Target, an MSP domain-containing protein from Plectus sambesii: MAFSNPVKITVVNRSDQQFNVLVNGTCEMLIKTKDEVKVFECTMGGSVVYKIEIVPFIGKPASIQIPKRYNEPMVIEVFGEADKDLKLNIS

Starting nanobody: QVQLVESGGGLVQAGGSLRLSCAASESLSRIYSMGWFRQAPGPEREFVATINGYYDSTYYRNSVKGRFTISRDNAKNTVYLQMNNMKPEDTAVYYCAAVVLISSRLTDRKLYWGQGTQVTVSS

In silico complex, binder last:
């Protein structure tokens, strides 16, 4: 029987933009400054995939789907100058 | 549809000040965020400042922090960019941008741009 523990997600803003981070449409976090690091924990229901959405104040949202891994932390680095497409590095 | 009209651009001496205005055709309460961008000679539009009334948040490009201030006047449906202690490198066409949410989902949105206003800083 599987159970769901919170997943630790670290977001690092390497961009010139402000944005929200959404995980599976929930677990919202606002990131406001360049080089800001925020850690949050999300409890996901029965999903085996994380959909990570980076939603800037201005510009095009970016998204990625990654497989849910047991209680392993993940780090999301967000790159991009303002009004450019954001790029994500997941590790 | 949102229309954005910039004004207040012009010629200013180095060290001087200008105030840009961006009038929106919709109430600012319906606009998620607004911002200013600029394009100098070169390929890319660069970020200057944003204001988001939903989070009560402002953000600035590092090179303008302490010199530029973005603000809102809800009664006039207008966002301002107060530019102080201007430098020749601030010379550019300045564009206003606005994001309007189409639904309760933050990713369901439209982006609108103004036509731009020229700012020239002479030495």
């Amino acid at each position: 029987m599987a159970f769901s523990n919170p997943v630790k997600i670290t977001v690092v803003n390497r961009s010139d933009q402000q944005f929200n981070v959404l995980v599976n449409g929930t677990c919202e976090m606002l990131i406001k400054t360049k080089d800001e690091v925020k850690v949050f924990e999300c409890t996901m229901g029965g999903s085996v995939v994380y959909k990570i959405e980076i939603v800037p104040f201005i510009g095009k949202p970016a998204s990625i789907q990654i497989p849910k891994r047991y209680n392993e932390p993940m780090v999301i680095e967000v790159f991009g100058e303002a009004d450019k497409d954001l790029k994500l590095n997941i590790s | 549809q949102v229309q954005l009209v910039e004004s207040g651009g012009g010629l200013v001496q180095a060290g001087g000040s200008l105030r840009l205005s961006c009038a929106a055709s919709e109430s600012l309460s319906r606009i998620y965020s607004m911002g200013w961008f600029r394009q100098a000679p070169g390929p890319e539009r660069e970020f200057v400042a944003t204001i988001n009334g939903y989070y009560d948040s402002t953000y600035y490009r590092n090179s303008v922090k302490g010199r530029f201030t973005i603000s809102r006047d809800n009664a006039k449906n207008t966002v301002y960019l107060q530019m102080n202690n201007m430098k020749p490198e601030d010379t550019a066409v300045y564009y206003c941008a606005a994001v309007v949410l189409i639904s309760s989902r933050l990713t369901d949105r439209k982006l609108y741009w103004g036509q731009g206003t020229q700012v020239t800083v002479s030495s």

The site lies on the target's strands and neighboring loops. It includes a polar stretch from Asp16 to Asn20, a largely nonpolar run from Val55 to Pro61, and a charged loop from Glu81 to Lys84. Everything said here about structure and binding is a computer prediction, not a measurement.

Residues are numbered sequentially along each chain, without an antibody numbering scheme. Each mutant is made in the working design, the best nanobody so far, and compared with it. The starting nanobody has no reliable placement on the target, so its residues have no contacts we can assign.

## Y55H and T107Y

What happens if CDR2 trades a tyrosine for the smaller histidine while CDR3 gains a tyrosine in place of threonine? The mutant ranks lower, and both mutations are dropped. It too lacks a dependable pose, leaving no contacts to explain the loss.

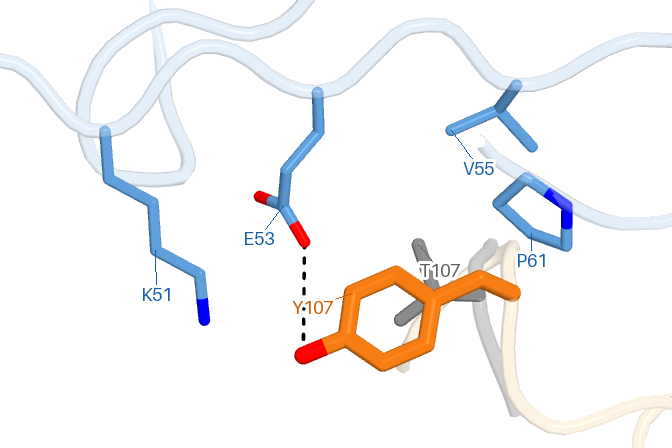
T107Y near the target's Lys51, Glu53, Val55 and Pro61, with the old side chain gray, the new one orange and the target's residues blue. Only one of the repeated predictions is pictured each time, with dashes for its possible hydrogen bonds; some don't hold up in repeat predictions, and the text doesn't count them.

## N52Y and L111F

Would two more aromatic rings, replacing Asn52 in CDR2 and Leu111 in CDR3, make a difference? The pair is predicted to be harmless but no real help, and we keep the starting sequence. Tyr52 hydrogen-bonds to the target's Gln18 and rests against its Phe57, while Phe111 meets its Ile58 and Gly59. Plausible contacts do not guarantee a better ranking.

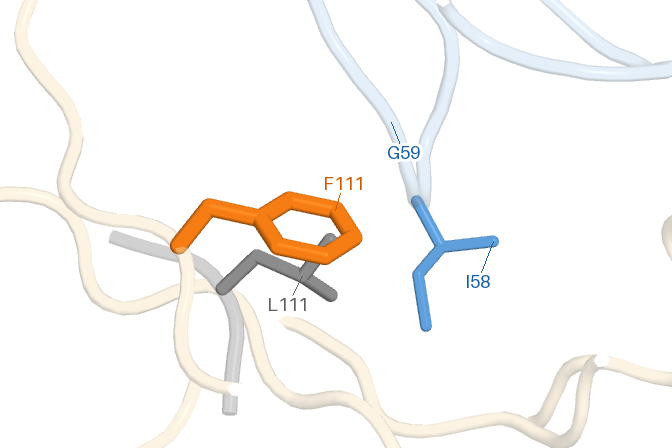
L111F beside the target's Ile58 and Gly59.

## S33T and R109S

Suppose Ser33 in CDR1 gains a methyl group and Arg109 in CDR3 shrinks to an uncharged serine: what follows? The modelled interface deteriorates, so neither mutation stays. The placement remains uncertain, and we cannot divide the blame.

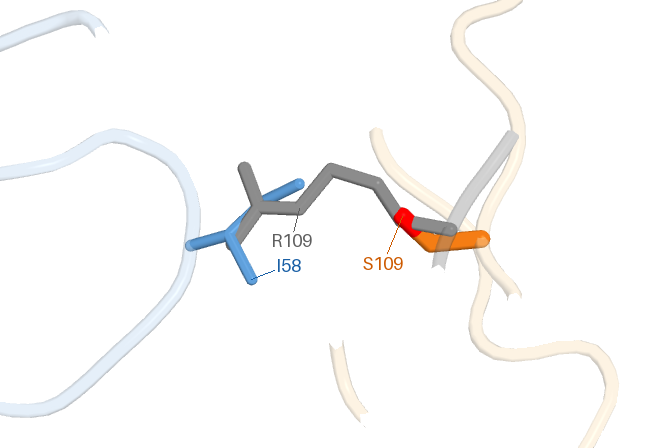
R109S near the target's Ile58, with the old binder laid onto the new pose.

## G35V and Y55F

How does the nanobody fare with a branched valine at Gly35 in CDR1 and no hydroxyl on Tyr55? Together the mutations are predicted to be harmful and are set aside. Glycine often sits where there is little room, but no trustworthy pose is available to test that idea.

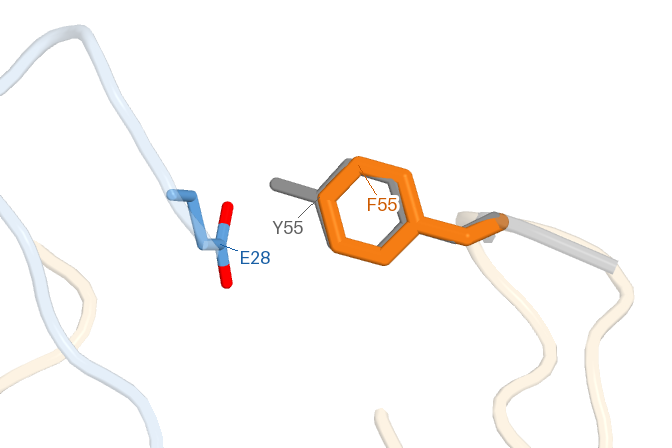
Y55F near the target's Glu28, with the old binder laid onto the new pose.

## Y54W and S57T

What if two CDR2 residues grow, Tyr54 to tryptophan and Ser57 to threonine? The ranking is essentially unchanged, and the working design stands. Trp54 makes no consistent contact, and Thr57 only grazes the target's Gln18, Lys32 and Phe57, so the added bulk probably finds little to do.

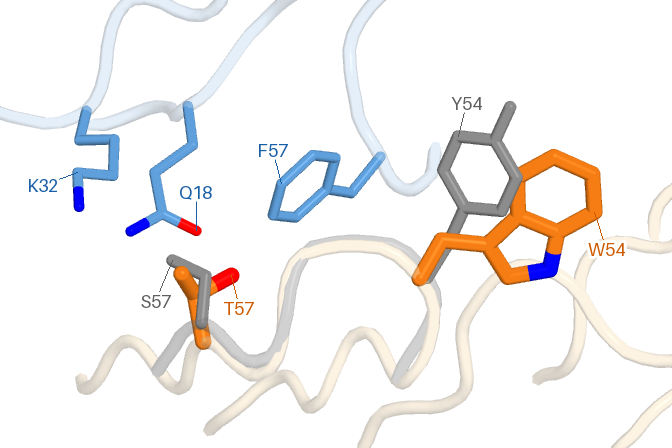
S57T and Y54W, with the target's Gln18, Lys32 and Phe57.

## R109Y

Can tyrosine, large and polar but uncharged, stand in for Arg109? This mutant ranks lower and is discarded. It yields no reliable contacts, but as a single change it suggests that the arginine offers something tyrosine cannot.

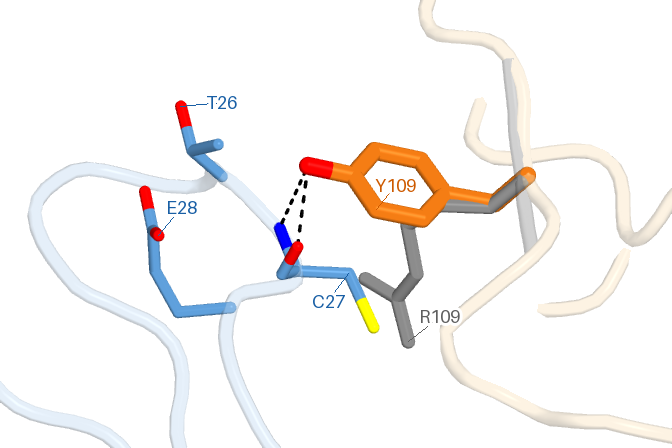
R109Y near the target's Thr26, Cys27 and Glu28, with the old binder laid onto the new pose.

## Y32F and L111E

What comes of removing the hydroxyl from Tyr32 in CDR1 while turning the greasy Leu111 into a charged glutamate? The modelled interface improves, and both mutations enter the working design, which now has a credible pose. Phe32 lies against the target's Phe57, and Glu111 hydrogen-bonds to the backbone of its Gly59. Two nonpolar rings suit each other, and a carboxylate is a good partner for a backbone NH, though this mutant alone cannot say which matters more.

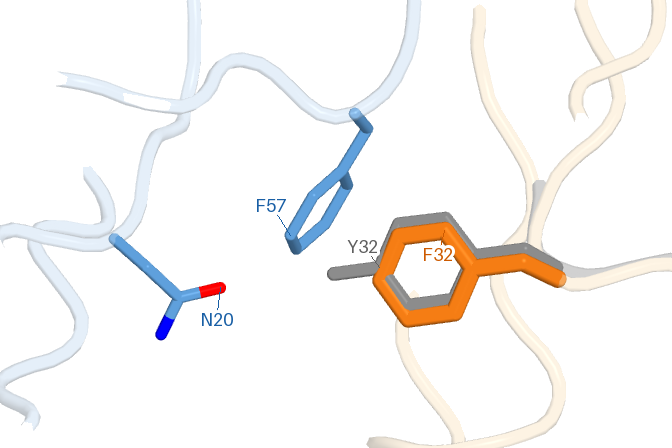
Y32F with the target's Asn20 and Phe57.

## E111T

Glu111 bonds to the backbone of the target's Gly59; could a shorter polar residue do the job? The change is predicted to be harmful, so glutamate stays. Thr111 merely brushes the target's Ile58 and Gly59, probably lacking the reach to make the bond.

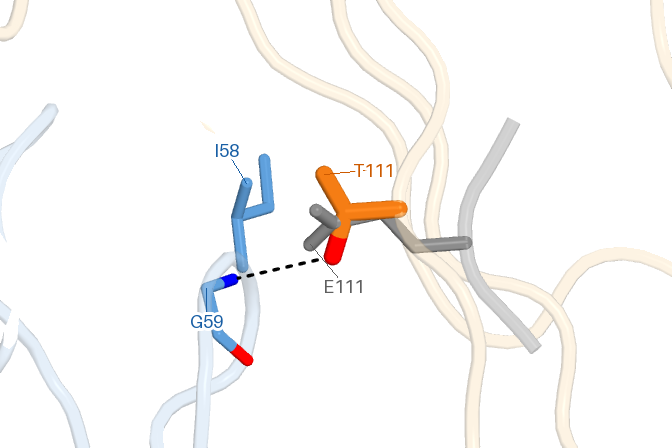
E111T beside the target's Ile58 and Gly59.

## N52K

Asn52 sits against the target's Phe57, so what would a long, positive lysine do there? Down goes the ranking, and we keep asparagine. Lys52 still meets that ring, as the nanobody's Thr50 and Tyr59 now do. However, its Phe32 and Ser33 lose the ring, and its Tyr55 loses a hydrogen bond to the target's Asn20. Lysine seems to rearrange the surrounding contacts unfavorably.

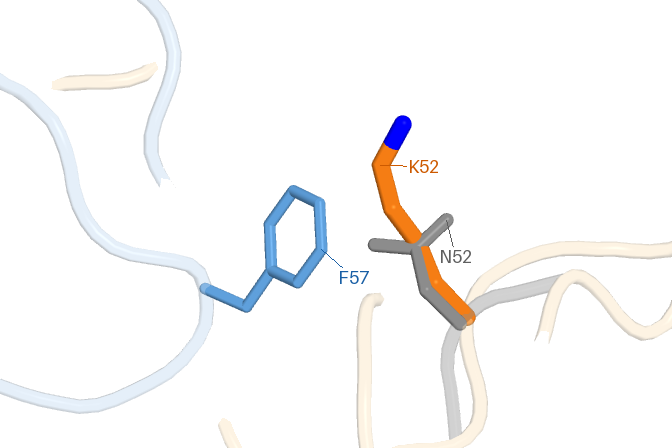
N52K beside the target's Phe57.

## E111L

With Phe32 in place, what if Glu111, the partner of the target's Gly59 backbone, reverts to leucine? The modelled interface deteriorates and the reversion is rejected. The pose becomes uncertain again, so Y32F alone does not secure it. Glutamate contributes in its own right, probably through a hydrogen bond that leucine's side chain cannot form.

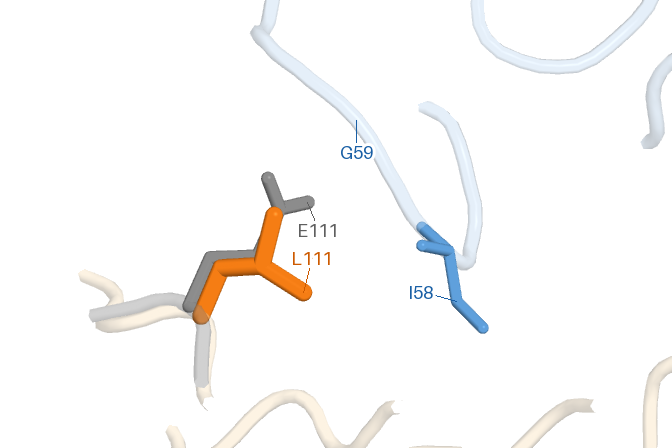
E111L beside the target's Ile58 and Gly59.

## Y55W

Tyr55 hydrogen-bonds to the target's Asn20 and nestles against its Leu30 and Phe57. How does a larger aromatic compare? Tryptophan is predicted to be harmful and is not kept. No dependable pose remains. A likely reason is that tyrosine pairs a ring of suitable size with a well-placed hydroxyl, a combination also missing from the earlier histidine and phenylalanine mutants.

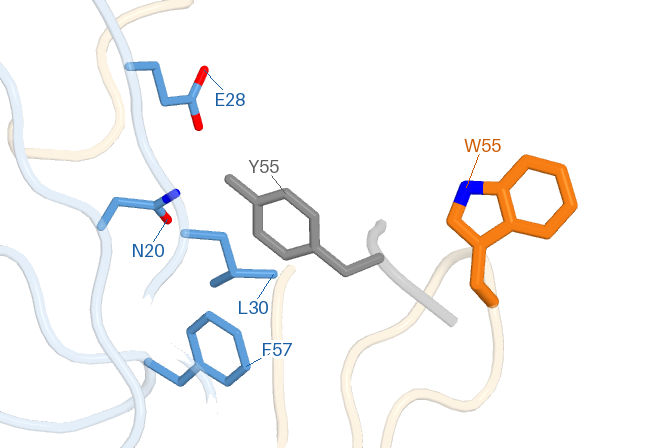
Y55W laid onto the earlier design's pose, with the target's Asn20, Glu28, Leu30 and Phe57.

## N52Y and Y55T

Asn52 and Tyr55 both touch the target's Phe57, and Tyr55 also reaches its Asn20 and Leu30. What if the tyrosine moves to position 52, leaving threonine at 55? The mutant ranks far lower and is dropped, with no reliable placement. Losing Tyr55 is a plausible cause, since N52Y appeared earlier in a neutral pair, but that was a different background and neither change is isolated here.

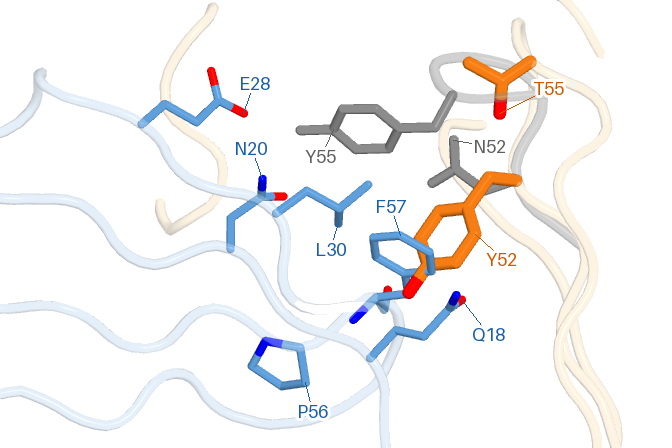
Y55T and N52Y laid onto the earlier design's pose, with the target's Gln18, Asn20, Leu30 and Phe57.

## G35I and R109W

Gly35 lightly touches the target's Ile58, while Arg109 hydrogen-bonds to the backbone of its Pro56 and Gly59. What do two bulky hydrophobic replacements bring? The modelled interface deteriorates sharply, the pose becomes unreliable, and both are discarded. Tryptophan probably cannot reproduce arginine's several hydrogen-bond donors, and isoleucine may crowd the space by the target's Ile58. Either or both could be responsible.

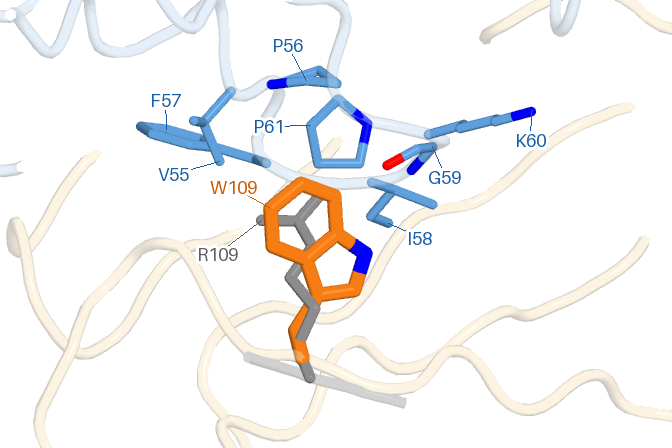
R109W laid onto the earlier design's pose, with the target's Val55 to Pro61.

## T50Y

Thr50 in CDR2 only skims the target's Gln18, Phe57 and Ile58, so how would a tyrosine sit there? It ranks lower, and threonine remains. With no settled pose to inspect, we can only suspect that the gap is too narrow for a ring.

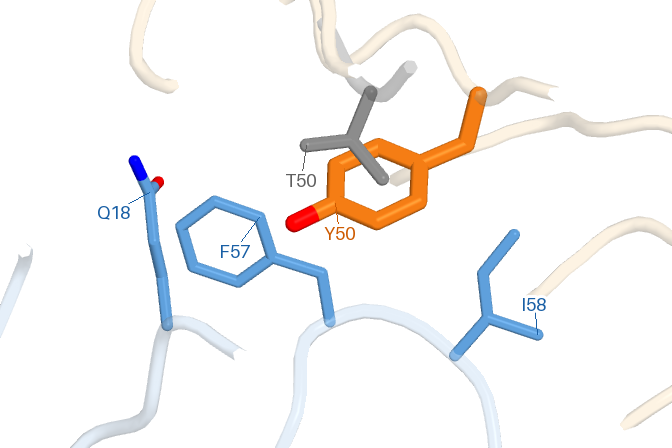
T50Y with the target's Gln18, Phe57 and Ile58.

## M34L and Y59Q

Met34 in CDR1 is in slight contact with the target's Ile58. Tyr59 in CDR2 leans on the target's Gln17, Gln18 and Thr33 and hydrogen-bonds to its Lys34 backbone. What happens with leucine and glutamine in their places?

The pair is predicted to be helpful, and both are carried forward. Leu34 has the same faint contact, while Gln59 keeps only the target's two glutamines. Elsewhere, the nanobody's Phe47 gains contact with the target's Gln17, Ser57 hydrogen-bonds to its Gln18, and Asn62 forms a backbone hydrogen bond with its Asp16. Removing the ring may let this face settle closer, though Leu34 could share the credit.

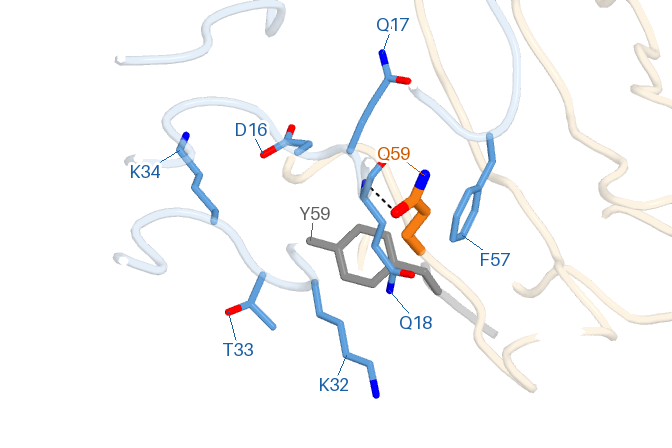
Y59Q with the target's Asp16 to Gln18, Lys32 to Lys34, and Phe57.

## Q59S

The nanobody's Gln59 rests on the target's Gln17 and Gln18; what does shortening it to serine do? This mutant ranks higher and becomes the working design. Ser59 touches only Gln18, while the nanobody's Tyr55 now packs against the target's Asn20 as well as bonding to it. A small residue here apparently lets its neighbors fit better.

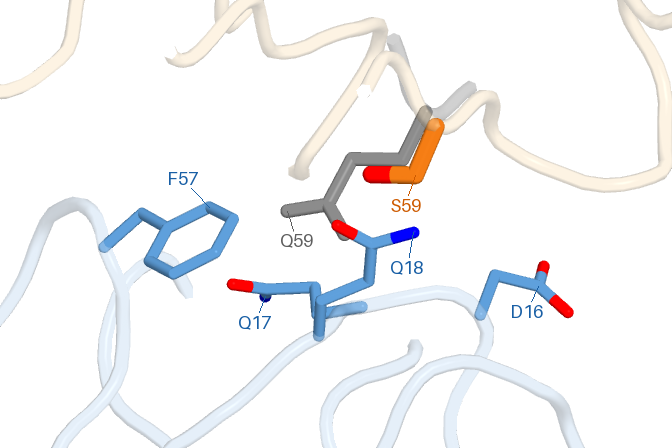
Q59S with the target's Asp16, Gln17, Gln18 and Phe57.

## What this target wants

The best design carries Y32F, M34L, Y59S and L111E: QVQLVESGGGLVQAGGSLRLSCAASESLSRIFSLGWFRQAPGPEREFVATINGYYDSTSYRNSVKGRFTISRDNAKNTVYLQMNNMKPEDTAVYYCAAVVLISSRLTDRKEYWGQGTQVTVSS

It ranks far higher than the start, although confidence in its predicted interface is only moderate.

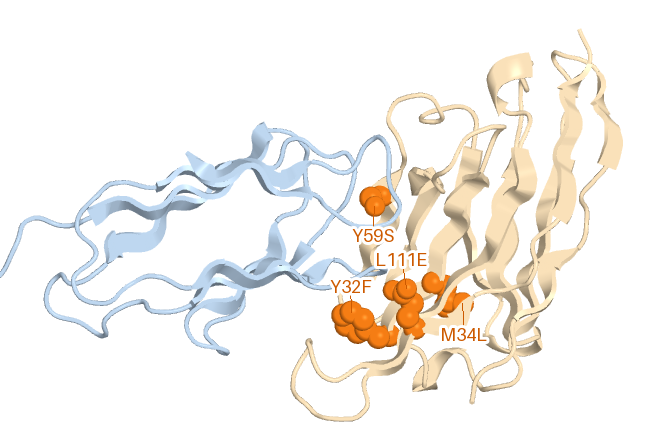
The whole final complex, with the target pale blue, the binder pale orange and the side chains that differ from the start as orange spheres.

The predictions favor a binder that surrounds the target's Phe57 and Ile58. The nanobody's Phe32, Ser33, Asn52 and Tyr55 gather around the first, while Ala97, Val99 and the framework's Phe37 and Trp113 cover the second. The backbone of that target loop calls for long polar side chains: Arg109 bonds to it at Pro56 and Phe57, and Glu111 at Gly59.

On the target's polar stretch, the predictions favor tyrosine at nanobody position 55, bonding to Asn20, and a small serine at 59, alongside Ser57's bond to Gln18. The framework also meets the target's Glu81 to Lys84 loop, where the nanobody's Glu44 lies near the like-charged target Asp83, a possible repulsion that remains untested.

Single mutations argue against threonine or leucine at 111, tyrosine at 50 or 109, lysine at 52 and tryptophan at 55. Enlarging Gly35 also looks risky, though it occurs only in paired mutants. Overall, the predictions favor well-placed hydrogen bonds around a snug hydrophobic center over added bulk.